# Reading the histidine face of an Hpt domain

H51 is the residue to find first on this target, an Hpt domain protein from Rhodobacterales. In Hpt domains, a histidine like this one carries the phosphoryl group in bacterial signaling relays. Around it lie many acids: E47, E48 and E73 close by, and E13, D18, E21, E28 and E29 farther along the helices. Between them are small or greasy patches at I14, I22, V25, F26, G55 and C56.

The binder is a 72-residue minibinder. Its helices 1 and 2 and the loop after helix 2 face the target. Every structure and outcome here is computed, not measured, so an experiment could disagree.

Target: MIDWARVRELQDEIGADDFGEIVEVFMEEVEAAIGALPDADKGSELEELMHLIKGCAWNLGFRELGKLCAAGEAAAEAGNGGSVDIDAVMQAFEAAQKVFTEGLQEQRVA

Starting binder: SREEIRAIARKYIPLARELLEMAEADPKYAEAYPEGREILRLVVRLLSNTRRPPEYIEQLERMEERVIAKYA

Folding the sequences together gives this model.
């Protein structure tokens, strides 16, 4: 589920002309951070990556991804980073990205 | 100061757009494209990673200085 109110808020803050470019950069940052997850230590590196993905997810309205990464950040901070399901994070991102792309065409948020 | 961070991030979006437009308009300025994209990457990080704002602000300031010196 995508928080389309948040997406419109972001578009209004950035401006319609720059929105597409900024969204693309958000997606690239999430992809890079997810790609770094397998090699990250399960402490501070994992915590930092979860924090970054969470921030990007909240900005894009990716609510499920944001919740997973908030939980992952808290788990890493608490010394329980081994419990973080990296595959679930990746799957949530891919699902949200698909819905987001389709929704932009229908919601005229481009 | 989340509002301050957002204001700083928004300050740099027009600069990035200028660079992207320069590169698009004239092949002589092709290098402005990756510079504009890097500024946008730093903006996204500033908006997303609440633990490192001074680090990203400093990097944005350095990019601004380099771009001004290069294209002014």
């Amino acid at each position: 589920m995508i928080d389309w109110a948040r997406v419109r808020e972001l578009q209004d803050e950035i401006g319609a002309d720059d929105f597409g470019e900024i969204v693309e950069v958000f997606m690239e940052e999430v992809e890079a951070a997810i790609g770094a997850l397998p090699d990250a230590d399960k402490g501070s590196e994992l915590e930092e990556l979860m924090h970054l993905i969470k921030g990007c997810a909240w900005n894009l309205g990716f609510r499920e991804l944001g919740k997973l990464c908030a939980a992952g950040e808290a788990a890493a901070e608490a010394g329980n980073g081994g419990s973080v399901d990296i595959d679930a994070v990746m799957q949530a991102f891919e699902a949200a990205q698909k819905v987001f792309t389709e929704g932009l065409q229908e919601q005229r948020v481009a | 100061s989340r509002e301050e961070i957002r204001a700083i991030a928004r300050k740099y979006i027009p600069l990035a757009r200028e660079l992207l437009e320069m590169a698009e308009a004239d092949p002589k300025y092709a290098e402005a494209y990756p510079e504009g994209r890097e500024i946008l990457r730093l903006v996204v990080r500033l908006l997303s990673n609440t633990r490192r704002p001074p680090e990203y602000i400093e990097q944005l300031e350095r990019m601004e200085e380099r771009v001004i010196a290069k294209y002014a």

Each trial changes the parent, meaning the best design so far. At first, that is the starting binder.

## The histidine loop and the arginine rows

Trial 1 is R6V + R51Q. The binder's R6, on helix 1, only grazes the target's E13. R51, in the loop, lies against E47 and H51 and forms salt bridges with E47, E48 and E73. There is reason to expect that the pair makes binding stronger, so it becomes the parent. V6 now rests on E13, and Q51 keeps H51 but loses the salt bridges. Nearby, the binder's R2 gains a salt bridge with E13 and a hydrogen bond to N59. That may offset the lost charge pairs, though the two swaps can't be separated.

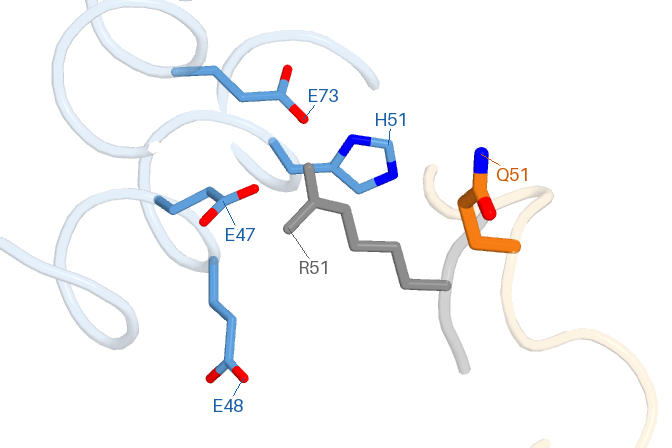
R51Q, with the old side chain in gray and the new one in orange, beside the target's E47, E48, H51 and E73 in blue. In every panel, a dashed line is a polar contact in that particular model; only those that persist from model to model count as bonds in the text.

Trial 2 is R41K alone. R41, on helix 2, lies along the target's E29. The modeled complex suggests that the swap does not change binding, and the parent stays. K41 keeps the same contact, probably because lysine is also long and positively charged.

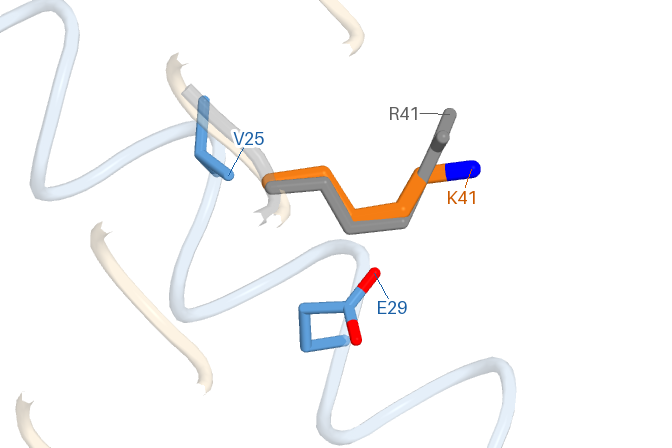
R41K beside the target's V25 and E29.

Trial 3 is R10S + R37Y + R45Y. R10's side chain hydrogen-bonds to the backbone of E13 and I14. R37 forms salt bridges with E21 and E28, and R45 does so with E29 while also touching L52. Together the swaps produce looser predicted binding than the parent, which is kept. S10 only grazes E13, while both tyrosines hydrogen-bond to glutamates. A likely reason is that neutral tyrosine can't replace arginine's charge beside these acids.

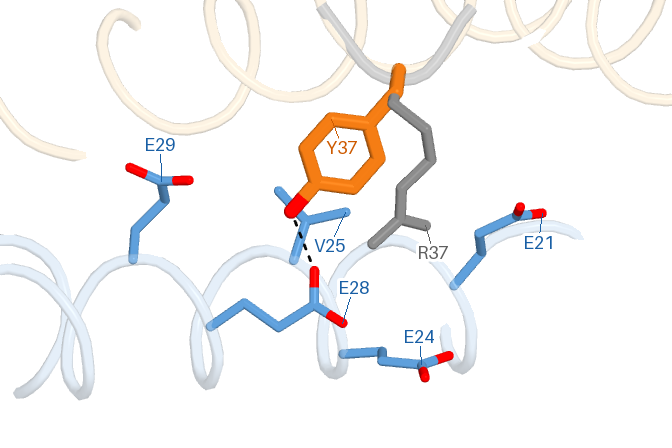
R37Y beside the target's E21, E24, V25, E28 and E29.

Trial 4 turns to helix 1 with R2Q + R17M + L20G. R2 pairs with E13 and bonds to N59, though it also sits near the target's own R6, a like charge. R17 forms a salt bridge with D18 and reaches the backbone of D17, and L20 brushes E21. Predicted call: the set reduces binding, and the parent stands. Q2 keeps only faint contacts, M17 lies on D18 and E21 without a charge pair, and G20 touches nothing steadily. Lost positive charge is a plausible shared cause.

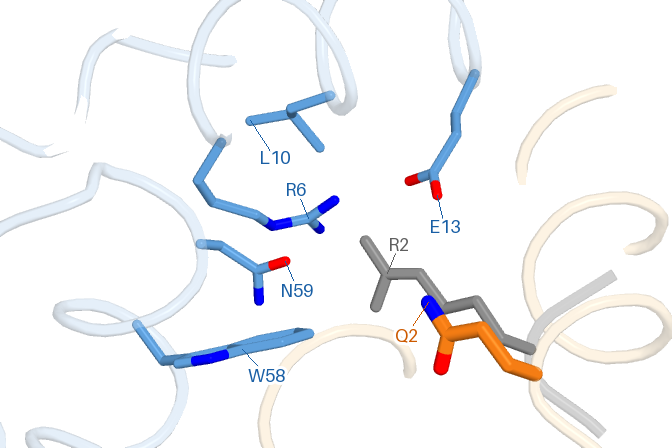
R2Q beside the target's R6, L10, E13, W58 and N59.

Trial 5 is R37Q + R41I + Q51H. In the parent, R37 pairs with E21 and E28, R41 lies on E29, and Q51 rests on H51. Predicted binding after the three swaps is on par with the parent's, so nothing carries forward. Q37 loses its steady contacts and I41 touches only lightly, while H51 on the binder meets the target's H51 and hydrogen-bonds to E48. That new bond may make up for some of the loss.

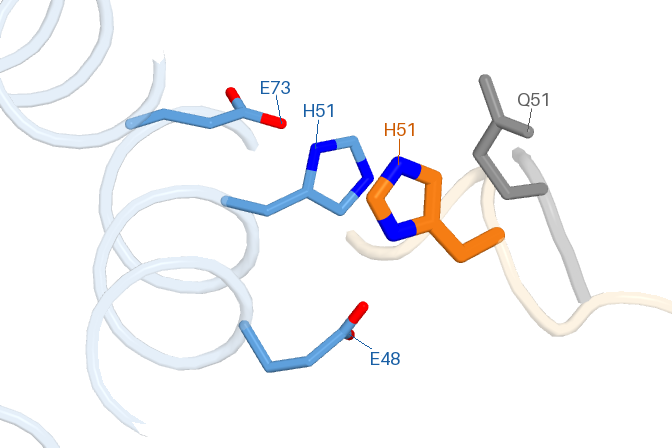
Q51H beside the target's E48, H51 and E73.

## The small patch at G55 and C56

Trial 6 is S48W alone. S48, on helix 2, sits against the target's G55 and C56. There is reason to expect that the swap makes binding much weaker, and the parent stays. W48 actually touches more of the target, adding F26, E29 and L52. Meanwhile R37 loses its pairing with E21, and L40 and V44 each lose a contact with a glutamate. Tryptophan is probably too bulky here, disturbing its neighbors.

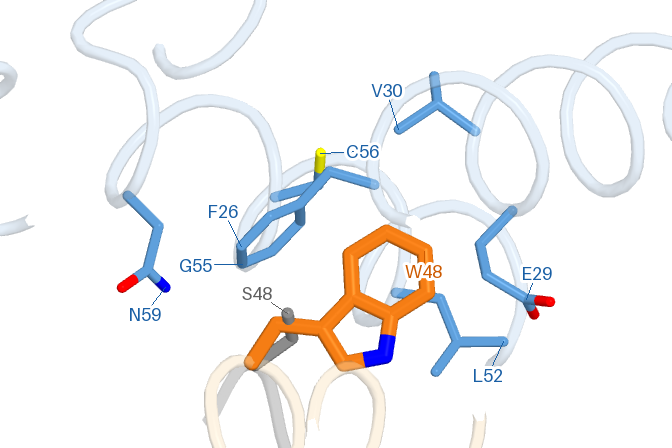
S48W beside the target's F26, E29, V30, L52, G55, C56 and N59.

Trial 7 is R10I + L40N. R10 holds the backbone of E13 and I14, and L40 lies on E21 and V25. The modeled complex suggests that the pair loosens binding, so the parent is unchanged. The whole binder shifts: I10 settles on I14 and D18, N40 on V25 and E29, and I13 leaves I14 and D18 for E21. Polar asparagine probably suits the greasy V25 less well than leucine does.

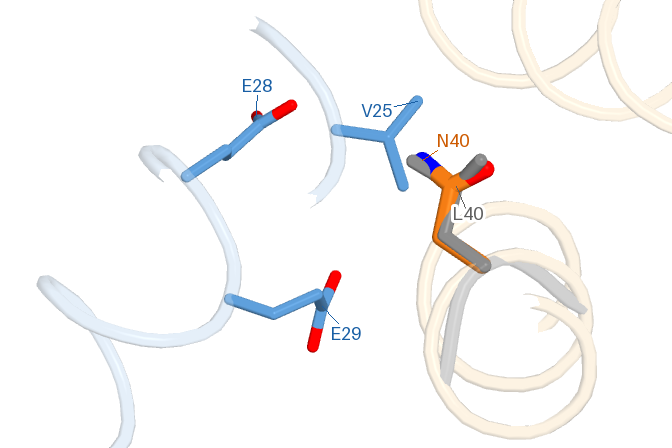
L40N beside the target's V25, E28 and E29, with the old binder laid onto the new pose.

Trial 8 is R10M + L20H + S48Y. R10 has its backbone bonds, L20 brushes E21, and S48 rests on G55 and C56. Compared with the parent, the trio produces looser predicted binding and is dropped. M10 touches I14 but loses the hydrogen bonds, and H20 still only brushes E21. Y48 spreads over F26, E29 and L52 and bonds to E29, while V44 and N49 lose contacts. Size at position 48 may again be part of the problem.

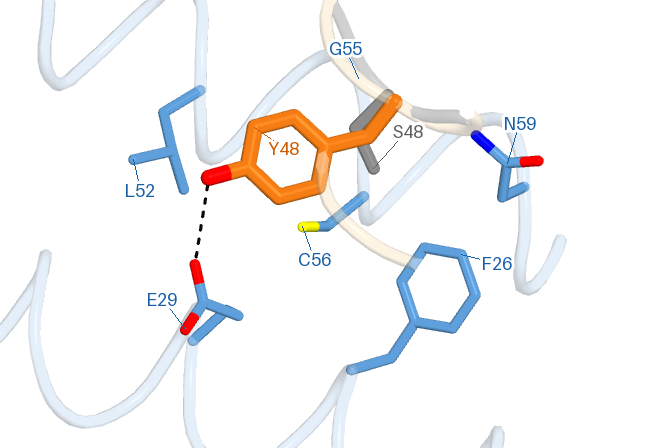
S48Y beside the target's F26, E29, L52, G55, C56 and N59.

## The greasy core between the helices

Trial 9 is I13Y + L47E. I13, on helix 1, sits on I14, D18 and I22. L47, on helix 2, packs against F26, and its backbone hydrogen-bonds to N59. Predicted call: the pair sharply reduces binding, leaving the parent in place. Y13 loses D18, and E47 barely reaches F26 or N59. A charged glutamate is a poor match for greasy F26, which may explain much of the drop.

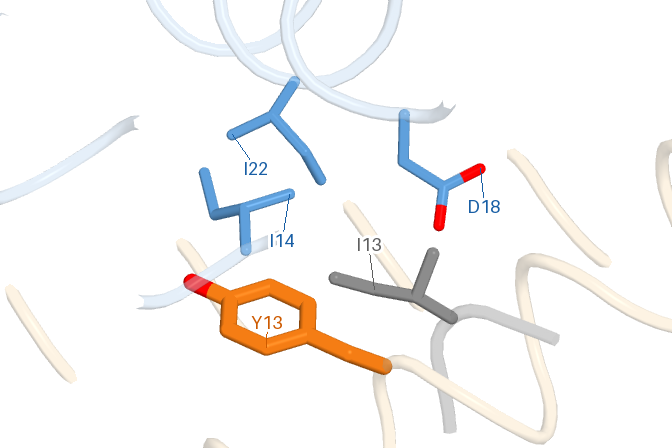
I13Y beside the target's I14, D18 and I22.

Trial 10 is R17N + R37F + R41F. R17 pairs with D18, R37 with E21 and E28, and R41 lies on E29. Predicted binding is far worse than the parent's, and the parent stays. The model doesn't settle on a reliable placement, so there are no new contacts to read. Losing three positive charges opposite acids is a reasonable suspect.

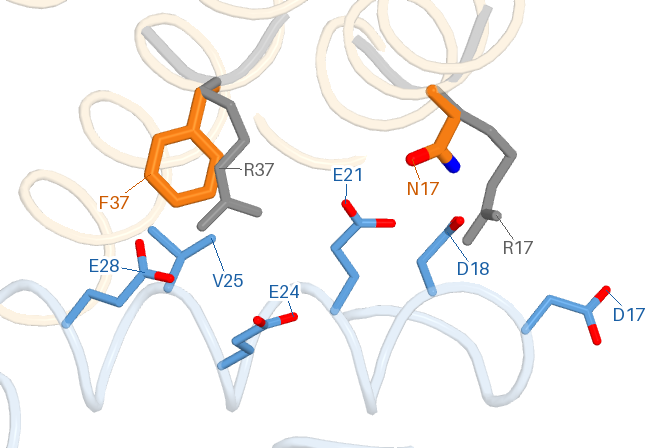
R17N and R37F beside the target's D17, D18, E21, E24, V25 and E28, with the variant laid onto the earlier design's pose.

Trial 11 is R17S + L40M + L47E. R17 has its D18 salt bridge, L40 covers E21 and V25, and L47 sits on F26. There is reason to expect that this set makes binding much weaker, so it isn't kept. S17 keeps a hydrogen bond to D18, and M40 even adds I22. E47 keeps its backbone bond to N59 but loses F26 and comes near E13, another negative charge. That repulsion probably hurts.

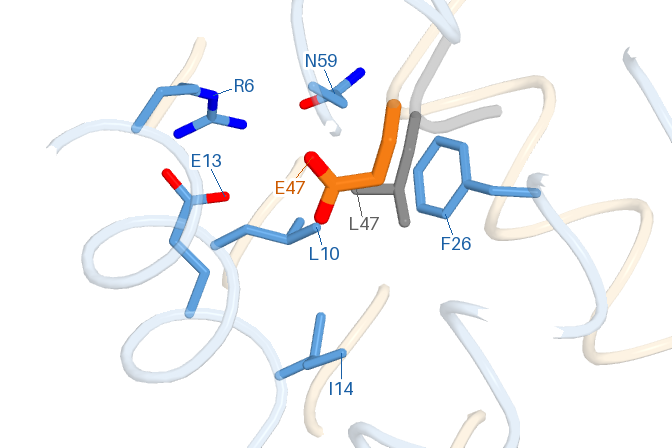
L47E beside the target's R6, L10, E13, I14, F26 and N59.

## Helix 3 and the loop beside H51

Trial 12 is P53V alone. P53 starts helix 3 and has no steady contact with the target. The modeled complex suggests that the swap tightens binding, and V53 joins the parent. V53 doesn't touch the target either, so the contacts don't explain the gain.

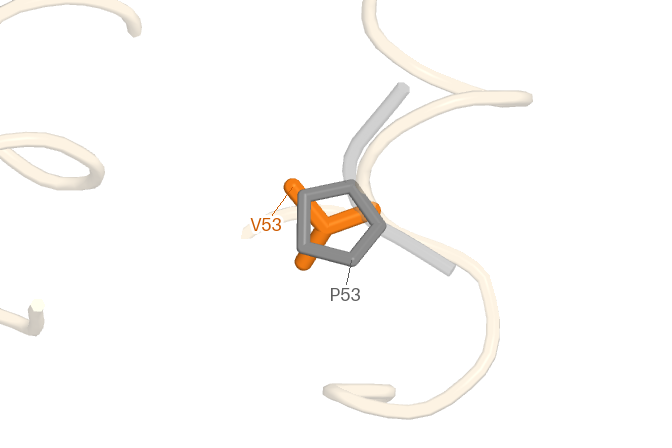
P53V at the start of helix 3, with no target residue close enough to be drawn.

Trial 13 is V44L + Q51N. V44 packs on V25, F26 and E29, and Q51 on H51. Compared with the parent, the pair produces far looser predicted binding, and the parent holds. L44 keeps every old contact and adds C56, while N51 still meets H51. L47, however, loses F26. Leucine may be slightly too large for this spot.

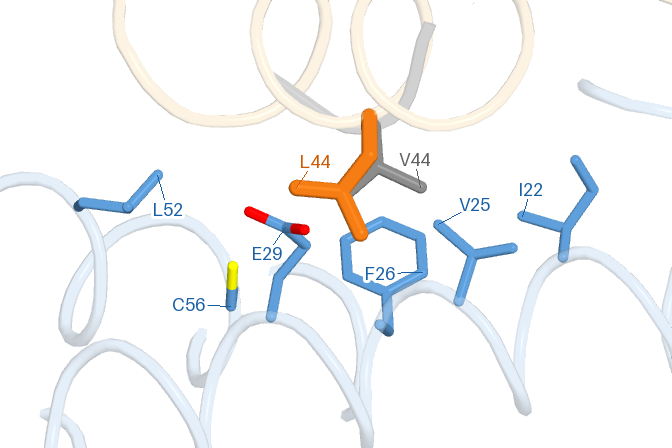
V44L beside the target's I22, V25, F26, E29, L52 and C56.

Trial 14 is Y29L + Q51R + R66E. Q51 rests on H51, while Y29 and R66 don't steadily touch the target. Predicted call: no change to binding, and the parent stays. R51 regains salt bridges with E47 and E73, as its charge would favor, but the set as a whole gains nothing.

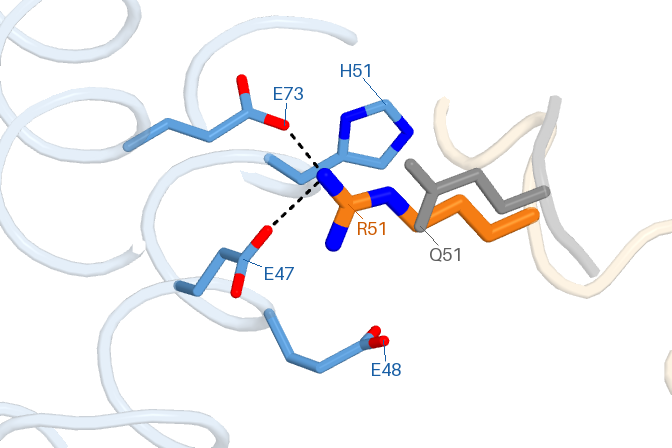
Q51R beside the target's E47, E48, H51 and E73.

Trial 15 is R37Y + V43Y + R45Q. R37 pairs with E28, V43 barely reaches I22, and R45 pairs with E29. Predicted binding is far worse than the parent's, so the parent remains. Y37 and Q45 keep hydrogen bonds to their glutamates, and Y43 now lies on I22, but I13 loses I14. Two lost positive charges probably contribute.

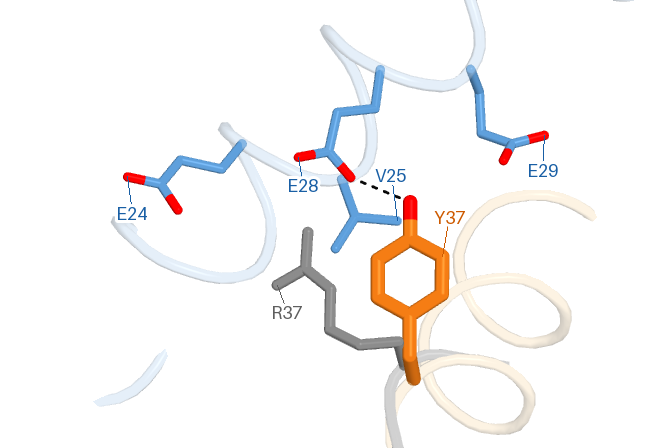
R37Y beside the target's E24, V25, E28 and E29.

Trial 16 is T50D + Q51R + A72N. T50 barely touches H51, Q51 rests on it, and A72 touches nothing steadily. There is reason to expect that the set makes binding stronger, so it becomes the parent. D50 hydrogen-bonds to H51, and R51 pairs with E47, E73 and E77. S48 also gains a bond to N59, although N49 lets go of H51. The new polar and charged contacts are a plausible source of the gain, but it can't be assigned to one swap.

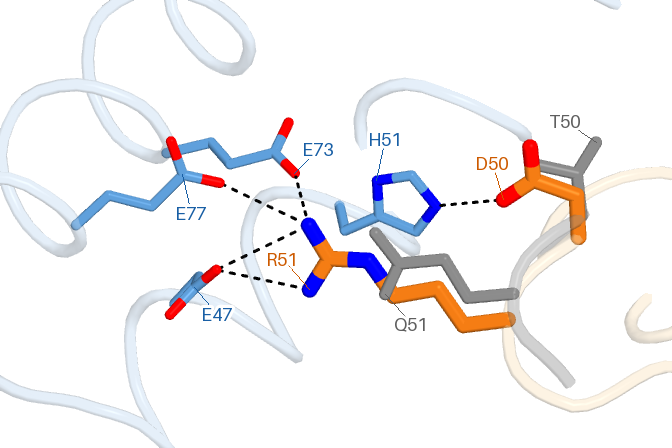
T50D and Q51R beside the target's E47, H51, E73 and E77.

That last parent is the best design overall, with predicted binding far stronger than the starting binder's. It differs from the start by R6V, T50D, P53V and A72N, with R51 restored.

Final binder: SREEIVAIARKYIPLARELLEMAEADPKYAEAYPEGREILRLVVRLLSNDRRVPEYIEQLERMEERVIAKYN

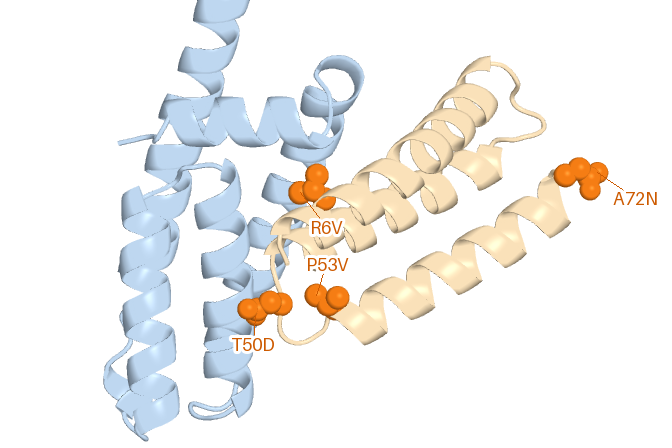
The whole final complex, with the target in pale blue, the binder in pale orange and the side chains that differ from the start as orange spheres.

## What this target wants from a binder

The predictions favor positive charge facing the acids. Binder residues R2, R10, R17, R37 and R45 all stay arginine in the best design, and most sets that replace them lose ground. Those swaps always came in company, and the set with R37Q held level, so no single arginine is proven essential. Position 41 is more forgiving: lysine alone changes nothing.

Between the arginines, the predictions favor greasy side chains of modest size: I13, L40, V44 and L47. Glutamate at 47 appears in two sets that fall sharply, so a negative charge there looks best avoided. Position 48 should stay small. Tryptophan alone is costly there, even though it makes more contacts.

Beside H51, D50 and R51 together suit the mix of histidine and acids, although arginine at 51 brought no clear gain in an earlier set. P53V is a reminder that a swap can help, in prediction, without touching the target at all.